A protein surface that mixes charged side chains, small nonpolar patches and exposed backbone poses a compound problem: a binder must cover the nonpolar parts while replacing the water it strips from the polar ones. Such a site, on a pyridoxamine 5'-phosphate oxidase N-terminal domain-containing protein from Mycobacteriales, was the target of a nanobody. All structures and rankings described here were computed by a predictive model, and none was measured in an experiment.

Target sequence: MASLDDAAVRDFLTSGTKTGHLGYTASDGRPLVAPVWFVLDGDRLAFNTGATTAKGRAIGRDPRIVLTVDLQEPPYAFVQVQGCAVVSEDLDEVKRIATLCGARYMGADRAQEFGDRNGVPGELVIWIETDKVIASLDATA

Starting nanobody: QVQLVESGGALVQPGGSLRLSCAASGFTLRSISTRWYRQAPGKEREWVAGMASLSTWKSYEDSVKGRFTISRDDARNTVYLQMNSLKPEDTAVYYCNVVRRREYWGQGTQVTVSS

Predicted complex (target, then binder):
């Protein structure tokens, strides 16, 4: 039912500086969750992480991930995006996404600073190849 | 019908090399995440290497990094595991696995590293 093609879903995900809560699988199968900066890159959500971090190593083992974004006040809306990681270490792509994240979360005047800081060897870009979207945009209406 | 068929398992001497193949039918390997696992006698099945959907980035379990290489031939719809500098500890049944929402497994191929 819900889709990343829905305007209301896209608007919720891209408005403001709401972080994503990324779900991933530890080596022993335990669910883990961590916050990430993310952007909507075309029809996919995208974020950066280091290849040797807990997130990066986990995604290398098991590409199944989920990203949840919520509103901390009424109407307590949320979107959950389930899918599989598409991963690149291509520095041009890593820097491009890092720059977009910098623009979103720190402002356009600092976008290049974060692109340079986070767009370096050893970093990855992860796109979520979407399988399912759950959206509750008016949960308390 | 989704099917994965591994081949290439053999008996080899320590220090030798093998190339495992996993031929896929019923889906396109490029569009799905592909992994190699292995299971030694009496042990839990363990992840060895992976290649995510639509990706060229490859990941490896620490004990095989630098010795094993995962690769994919999109035209042949086949994933490979090149195993070099083989050790007796690499003796196991090797399984091809693909994952999207659920996992699909091949039947496995036996690799034995022994003098």
């Amino acid at each position: 039912m819900a889709s990343l093609d829905d305007a209301a879903v896209r608007d919720f995900l891209t408005s403001g500086t709401k972080t994503g809560h990324l779900g991933y699988t530890a080596s022993d199968g335990r669910p883990l969750v961590a916050p990430v900066w993310f952007v909507l890159d075309g029809d996919r959500l995208a974020f950066n992480t280091g290849a040797t971090t807990a997130k990066g190593r986990a995604i290398g083992r098991d590409p199944r991930i989920v990203l949840t974004v919520d509103l901390q006040e009424p109407p307590y809306a949320f979107v959950q995006v389930q899918g599989c990681a598409v991963v690149s270490e291509d520095l041009d792509e890593v820097k491009r996404i890092a720059t977009l994240c910098g623009a979103r979360y720190m402002g356009a005047d600092r976008a290049q600073e974060f692109g340079d800081r986070n767009g370096v060897p050893g970093e990855l870009v992860i796109w979520i190849e979407t399988d399912k979207v759950i959206a509750s945009l008016d949960a308390t209406a | 019908q989704v099917q994965l068929v591994e081949s290439g398992g053999a008996l080899v001497q320590p220090g030798g090399s093998l190339r495992l193949s996993c031929a896929a039918s019923g889906f396109t390997l490029r569009s799905i995440s592909t992994r190699w696992y292995r299971q030694a006698p009496g042990k839990e099945r363990e992840w060895v290497a992976g290649m995510a959907s639509l990706s060229t980035w490859k990941s490896y379990e620490d004990s095989v990094k630098g010795r094993f290489t995962i690769s994919r031939d999109d035209a042949r719809n086949t994933v490979y595991l090149q195993m070099n500098s083989l050790k007796p500890e690499d003796t196991a049944v090797y399984y091809c696995n693909v994952v999207r929402r659920r996992e699909y497994w091949g039947q496995g191929t036996q690799v034995t590293v022994s003098s």

Residues were numbered sequentially along each chain, without an antibody numbering scheme. In the starting model, the nanobody's CDR2 lay against target strand residues V86 and V87, while CDR1 and the framework met the helix and loop running from R57 to P63. CDR3 reached target P63, R64 and D131. Each variant carried one replacement in the nanobody and was compared with the running best, initially the starting design.

The first variant, R100Y in CDR3, ranked far lower. R100 had formed a salt bridge with target D131, and with tyrosine there the nanobody could not be placed reliably. A rigid, neutral ring was probably a poor substitute for a flexible cation beside this carboxylate.

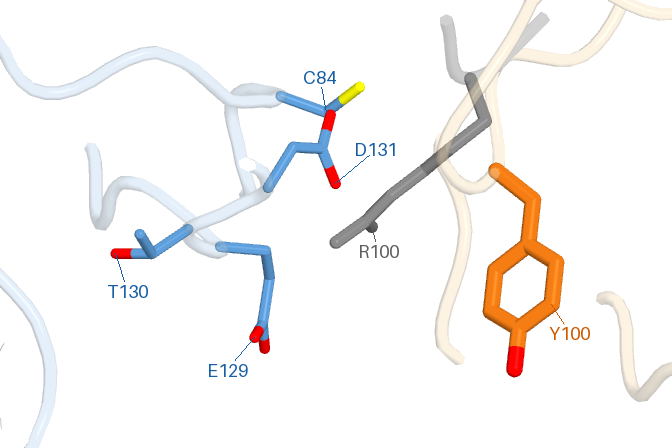
R100Y is shown with target C84, E129, T130 and D131, with the old side chain in gray, the new one in orange and target residues in blue. These views use one predicted model apiece and draw its polar contacts as dashes; only those that persist from model to model count as bonds in the text.

L54V, in CDR2, ranked lower. Leucine had rested against target V86, whereas the shorter valine kept no consistent contact. Lost reach may have been only part of the cost, since valine also branches next to the backbone and could have constrained the loop.

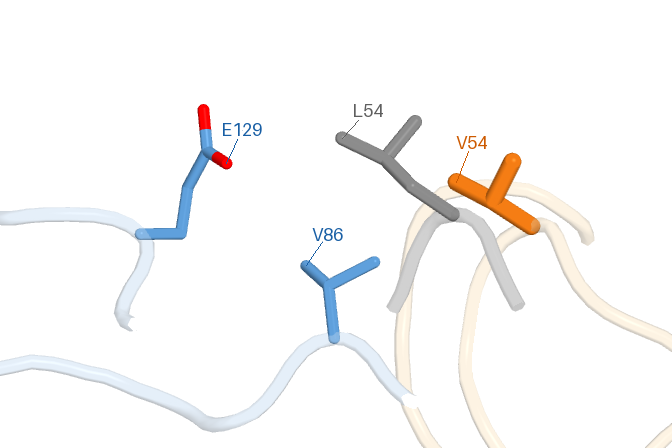
L54V is shown beside target V86 and E129.

At the neighboring position, S55T ranked higher and became the running best. Like serine, threonine hydrogen-bonded to the backbone of target V87 and lay against that residue. Its extra methyl group may have improved the fit or steadied the hydroxyl, although the contacts at this position were unchanged. Elsewhere, nanobody K65 came near the like-charged target R57, evidently at a tolerable cost.

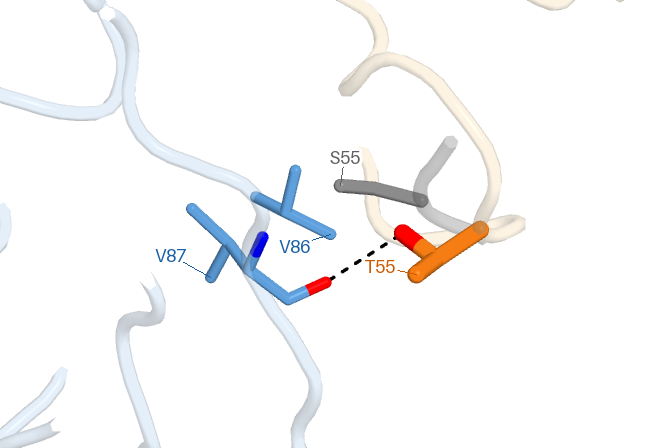
S55T is shown with target V86 and V87.

With S53L, also in CDR2, the design ranked far lower. Serine had only grazed target A85 and V86, and the leucine variant gave no dependable binding arrangement. The light contact apparently did not signal room to spare, and the larger side chain may have crowded the strand or distorted the loop.

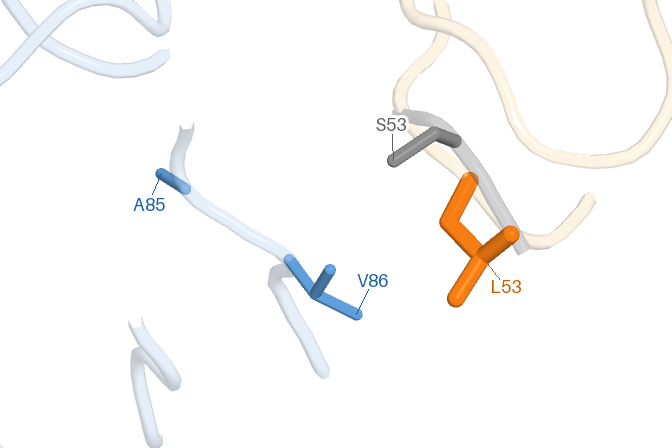
S53L, laid onto the earlier design's pose, is shown near target A85 and V86.

A52S ranked higher and was carried forward alongside T55. Alanine had merely brushed target V87, but serine formed a hydrogen bond to its backbone. The added hydroxyl likely helped by satisfying a polar group on the strand with little extra bulk.

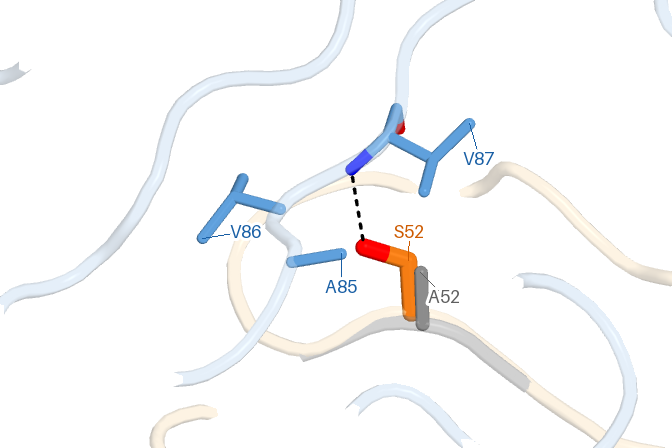
A52S is shown against target A85, V86 and V87.

The CDR2 replacement W57F ranked lower. Tryptophan had spanned target G60, V87, E89 and L124, and phenylalanine retained all of these but G60. Although nanobody S52 now sat more closely against V87, the smaller ring seemed less able to link the helix to the adjoining strands.

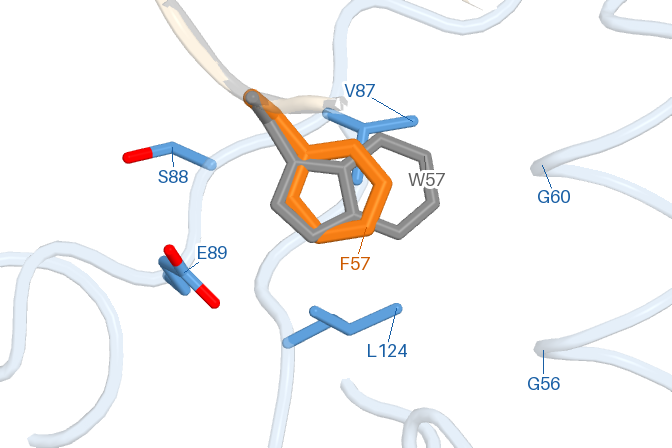
W57F is shown among target G56, G60, V87, S88, E89 and L124.

When L54D was tried, the variant ranked far lower. In the running best, leucine touched target V86 and E129, while aspartate left the position of the nanobody uncertain. A carboxylate here would plausibly have been both deprived of water by V86 and repelled by E129.

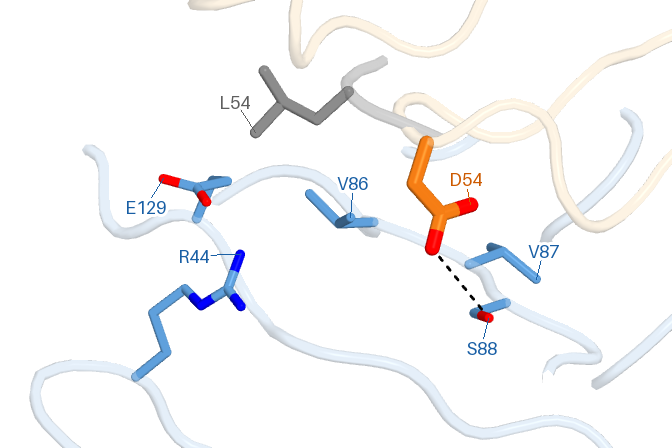
L54D is shown with target R44, V86, V87, S88 and E129.

S52G ranked far lower than the running best. Glycine removed the hydroxyl that had bonded to the backbone of target V87, and no well-defined complex was predicted. Because alanine had supported binding in the model without that bond, added flexibility or an empty space probably contributed as well.

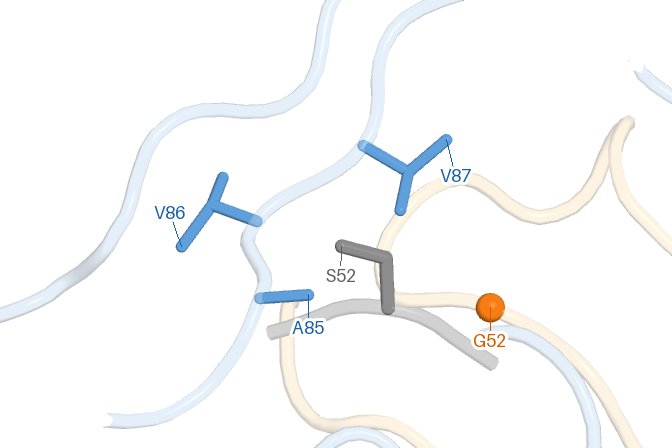
S52G is shown next to target A85, V86 and V87.

In CDR3, V99Q also ranked far lower. Valine had nestled against target P63 and R64, and the model could not settle on a placement with glutamine. A compact hydrocarbon presumably suited the proline ring and the arginine's aliphatic stem better than a longer side chain whose amide needed hydrogen-bond partners.

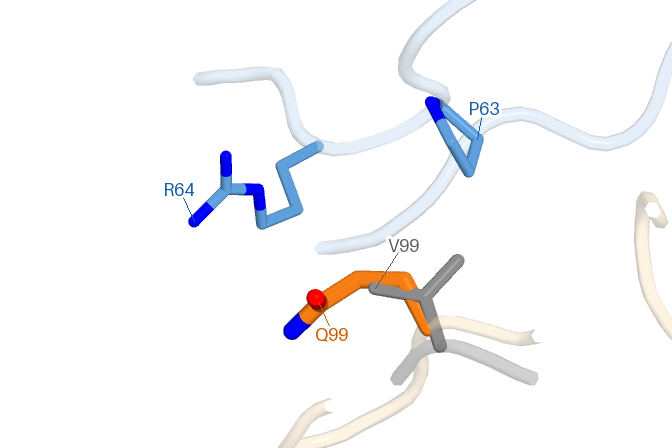
V99Q is shown with target P63 and R64.

The R35V variant, altered at the end of CDR1, ranked far lower. Arginine had hydrogen-bonded to the backbone of target R61, despite lying near the positive charge of R64. Valine hardly reached R61. Nanobody S59 also lost its packing against target G60, while S52 gained some against V87. The long hydrogen-bond donor appeared to be worth more than relief from the charge repulsion.

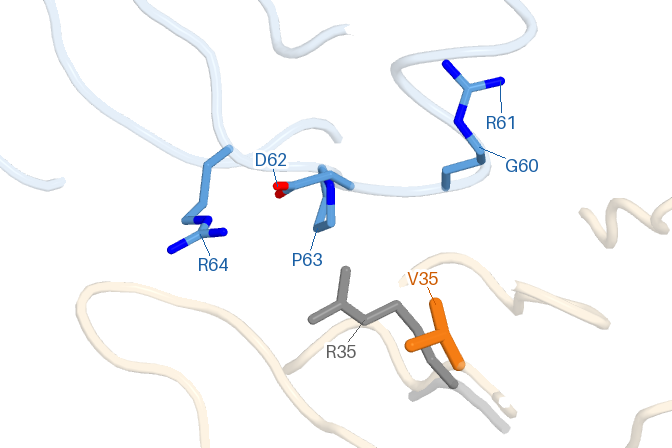
R35V is shown facing target G60, R61, D62, P63 and R64.

R100K ranked about level with the running best and was not retained. Lysine gave up arginine's packing and salt bridge with target D131 and only skimmed R64 and C84, but nanobody R101 took over the salt bridge. Together with the tyrosine result, this suggested that the loop could exchange partners for D131 when position 100 remained flexible and cationic.

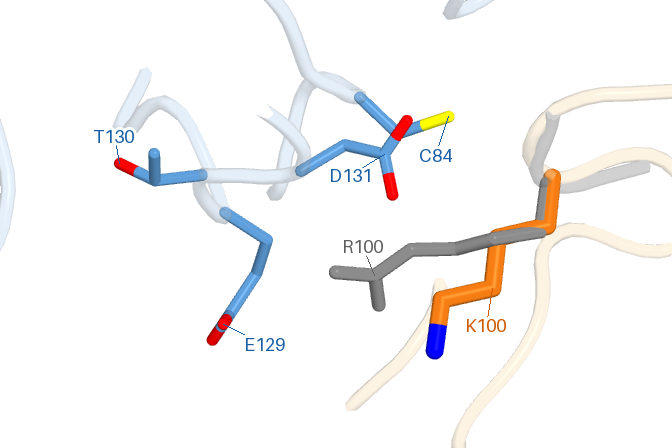
R100K is shown with target C84, E129, T130 and D131.

S33F, in CDR1, ranked higher and joined S52 and T55 in the running best. Serine had contacted target P63, and phenylalanine extended that contact to G60, while nanobody S52 also settled against V87. Glycine leaves the helix backbone exposed and proline offers a nonpolar ring, so the pair likely made a good seat for an aromatic face.

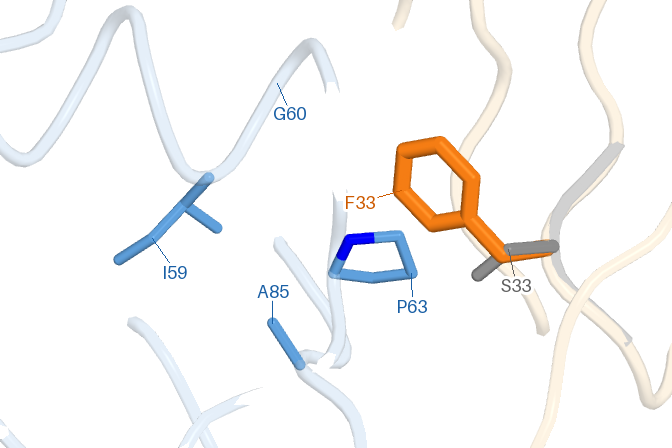
S33F is shown with target I59, G60, P63 and A85.

R101T, in CDR3, left the ranking essentially unchanged, and the running best stood. Threonine leaned on target D131 as arginine had. With R100 present to supply the salt bridge, neither length nor charge seemed essential at position 101.

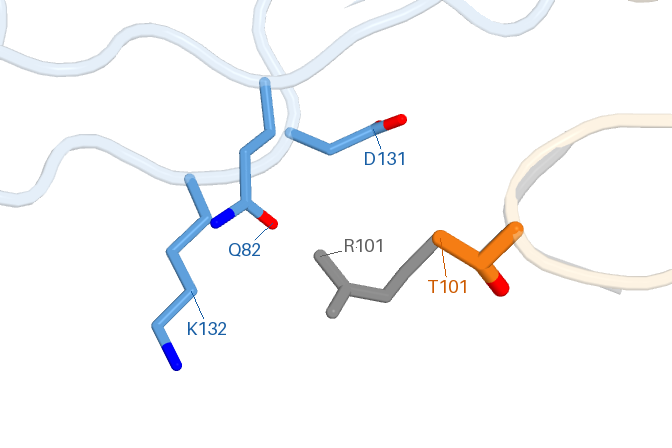
R101T is shown near target Q82, D131 and K132.

For F33L, the design ranked far lower. Phenylalanine had covered target G60 and P63, whereas leucine yielded no trustworthy model of the complex. Since even serine had been accepted here, reduced size was an unlikely explanation. The branched side chain may have fitted badly where a flat ring or a small residue could sit.

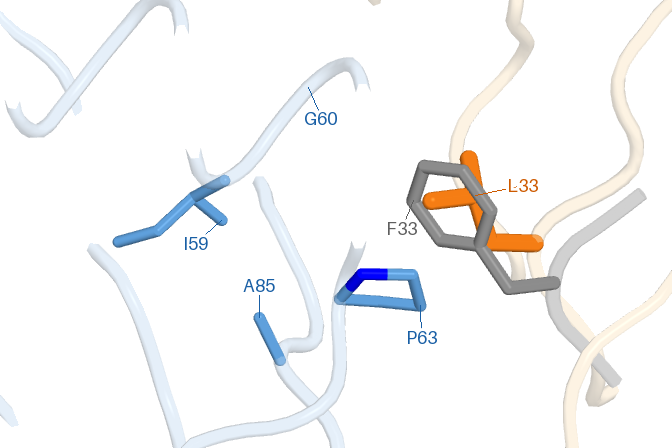
F33L is shown with target I59, G60, P63 and A85.

L54G ranked about the same as the running best and was not adopted. Leucine's contact with target V86 disappeared, glycine made no lasting contact of its own, and nanobody W47 lost its packing against target G60. These losses did not account for the outcome. The V86 contact was apparently dispensable in this background, perhaps because glycine let the loop adjust without introducing valine's branching or aspartate's charge.

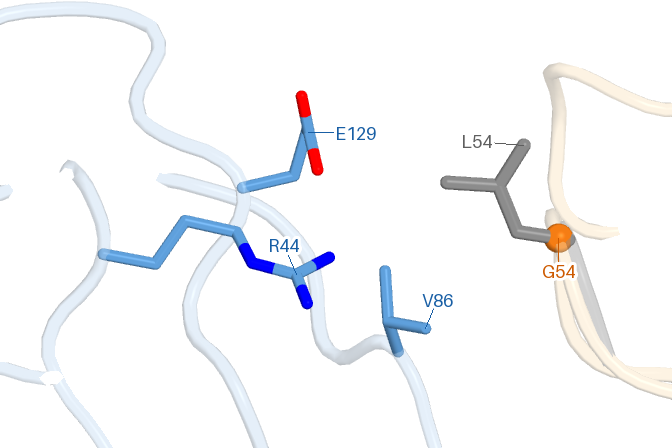
L54G is shown beside target R44, V86 and E129.

The best design overall combined S33F, A52S and S55T. It ranked far higher than the starting nanobody, and its interface was predicted with confidence.

Final nanobody: QVQLVESGGALVQPGGSLRLSCAASGFTLRSIFTRWYRQAPGKEREWVAGMSSLTTWKSYEDSVKGRFTISRDDARNTVYLQMNSLKPEDTAVYYCNVVRRREYWGQGTQVTVSS

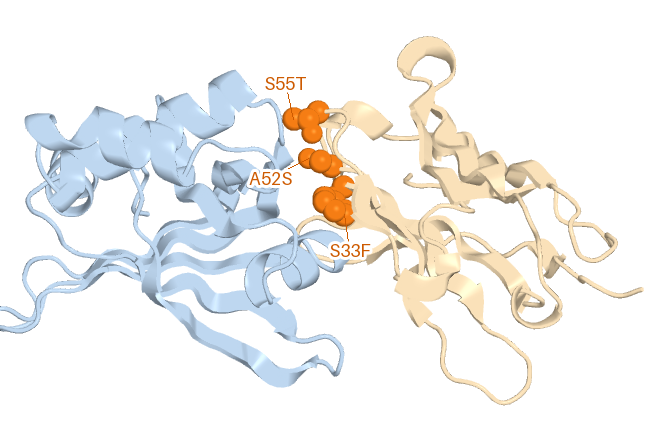
The final complex is shown with the target in pale blue, the nanobody in pale orange and the side chains that differ from the start as orange spheres.

Overall, the predictions favored a binder that paired with the target's exposed backbone and laid flat rings around G60. Small hydroxyl side chains, S52 and T55, suited the backbone of target V87, and the long donor R35 suited that of R61. A phenyl ring at position 33 covered target G60 and P63, and the broader W57 bridged G60 to V87 and L124. Compact, nonpolar V99 fitted against P63 and R64, and a flexible cation at position 100 was preferred near D131. Nanobody W47 and S59 on the helix, and the salt bridges from nanobody D62 to target R57 and from E103 to target R64, completed the modelled interface but were not varied.

Position 101 tolerated threonine, and position 54 accepted leucine or glycine, though valine and especially aspartate were disfavored there. The predictions also argued against leucine at 33 or 53, glycine at 52, shorter side chains at 35 or 57, a polar amide at 99 and a neutral ring at 100.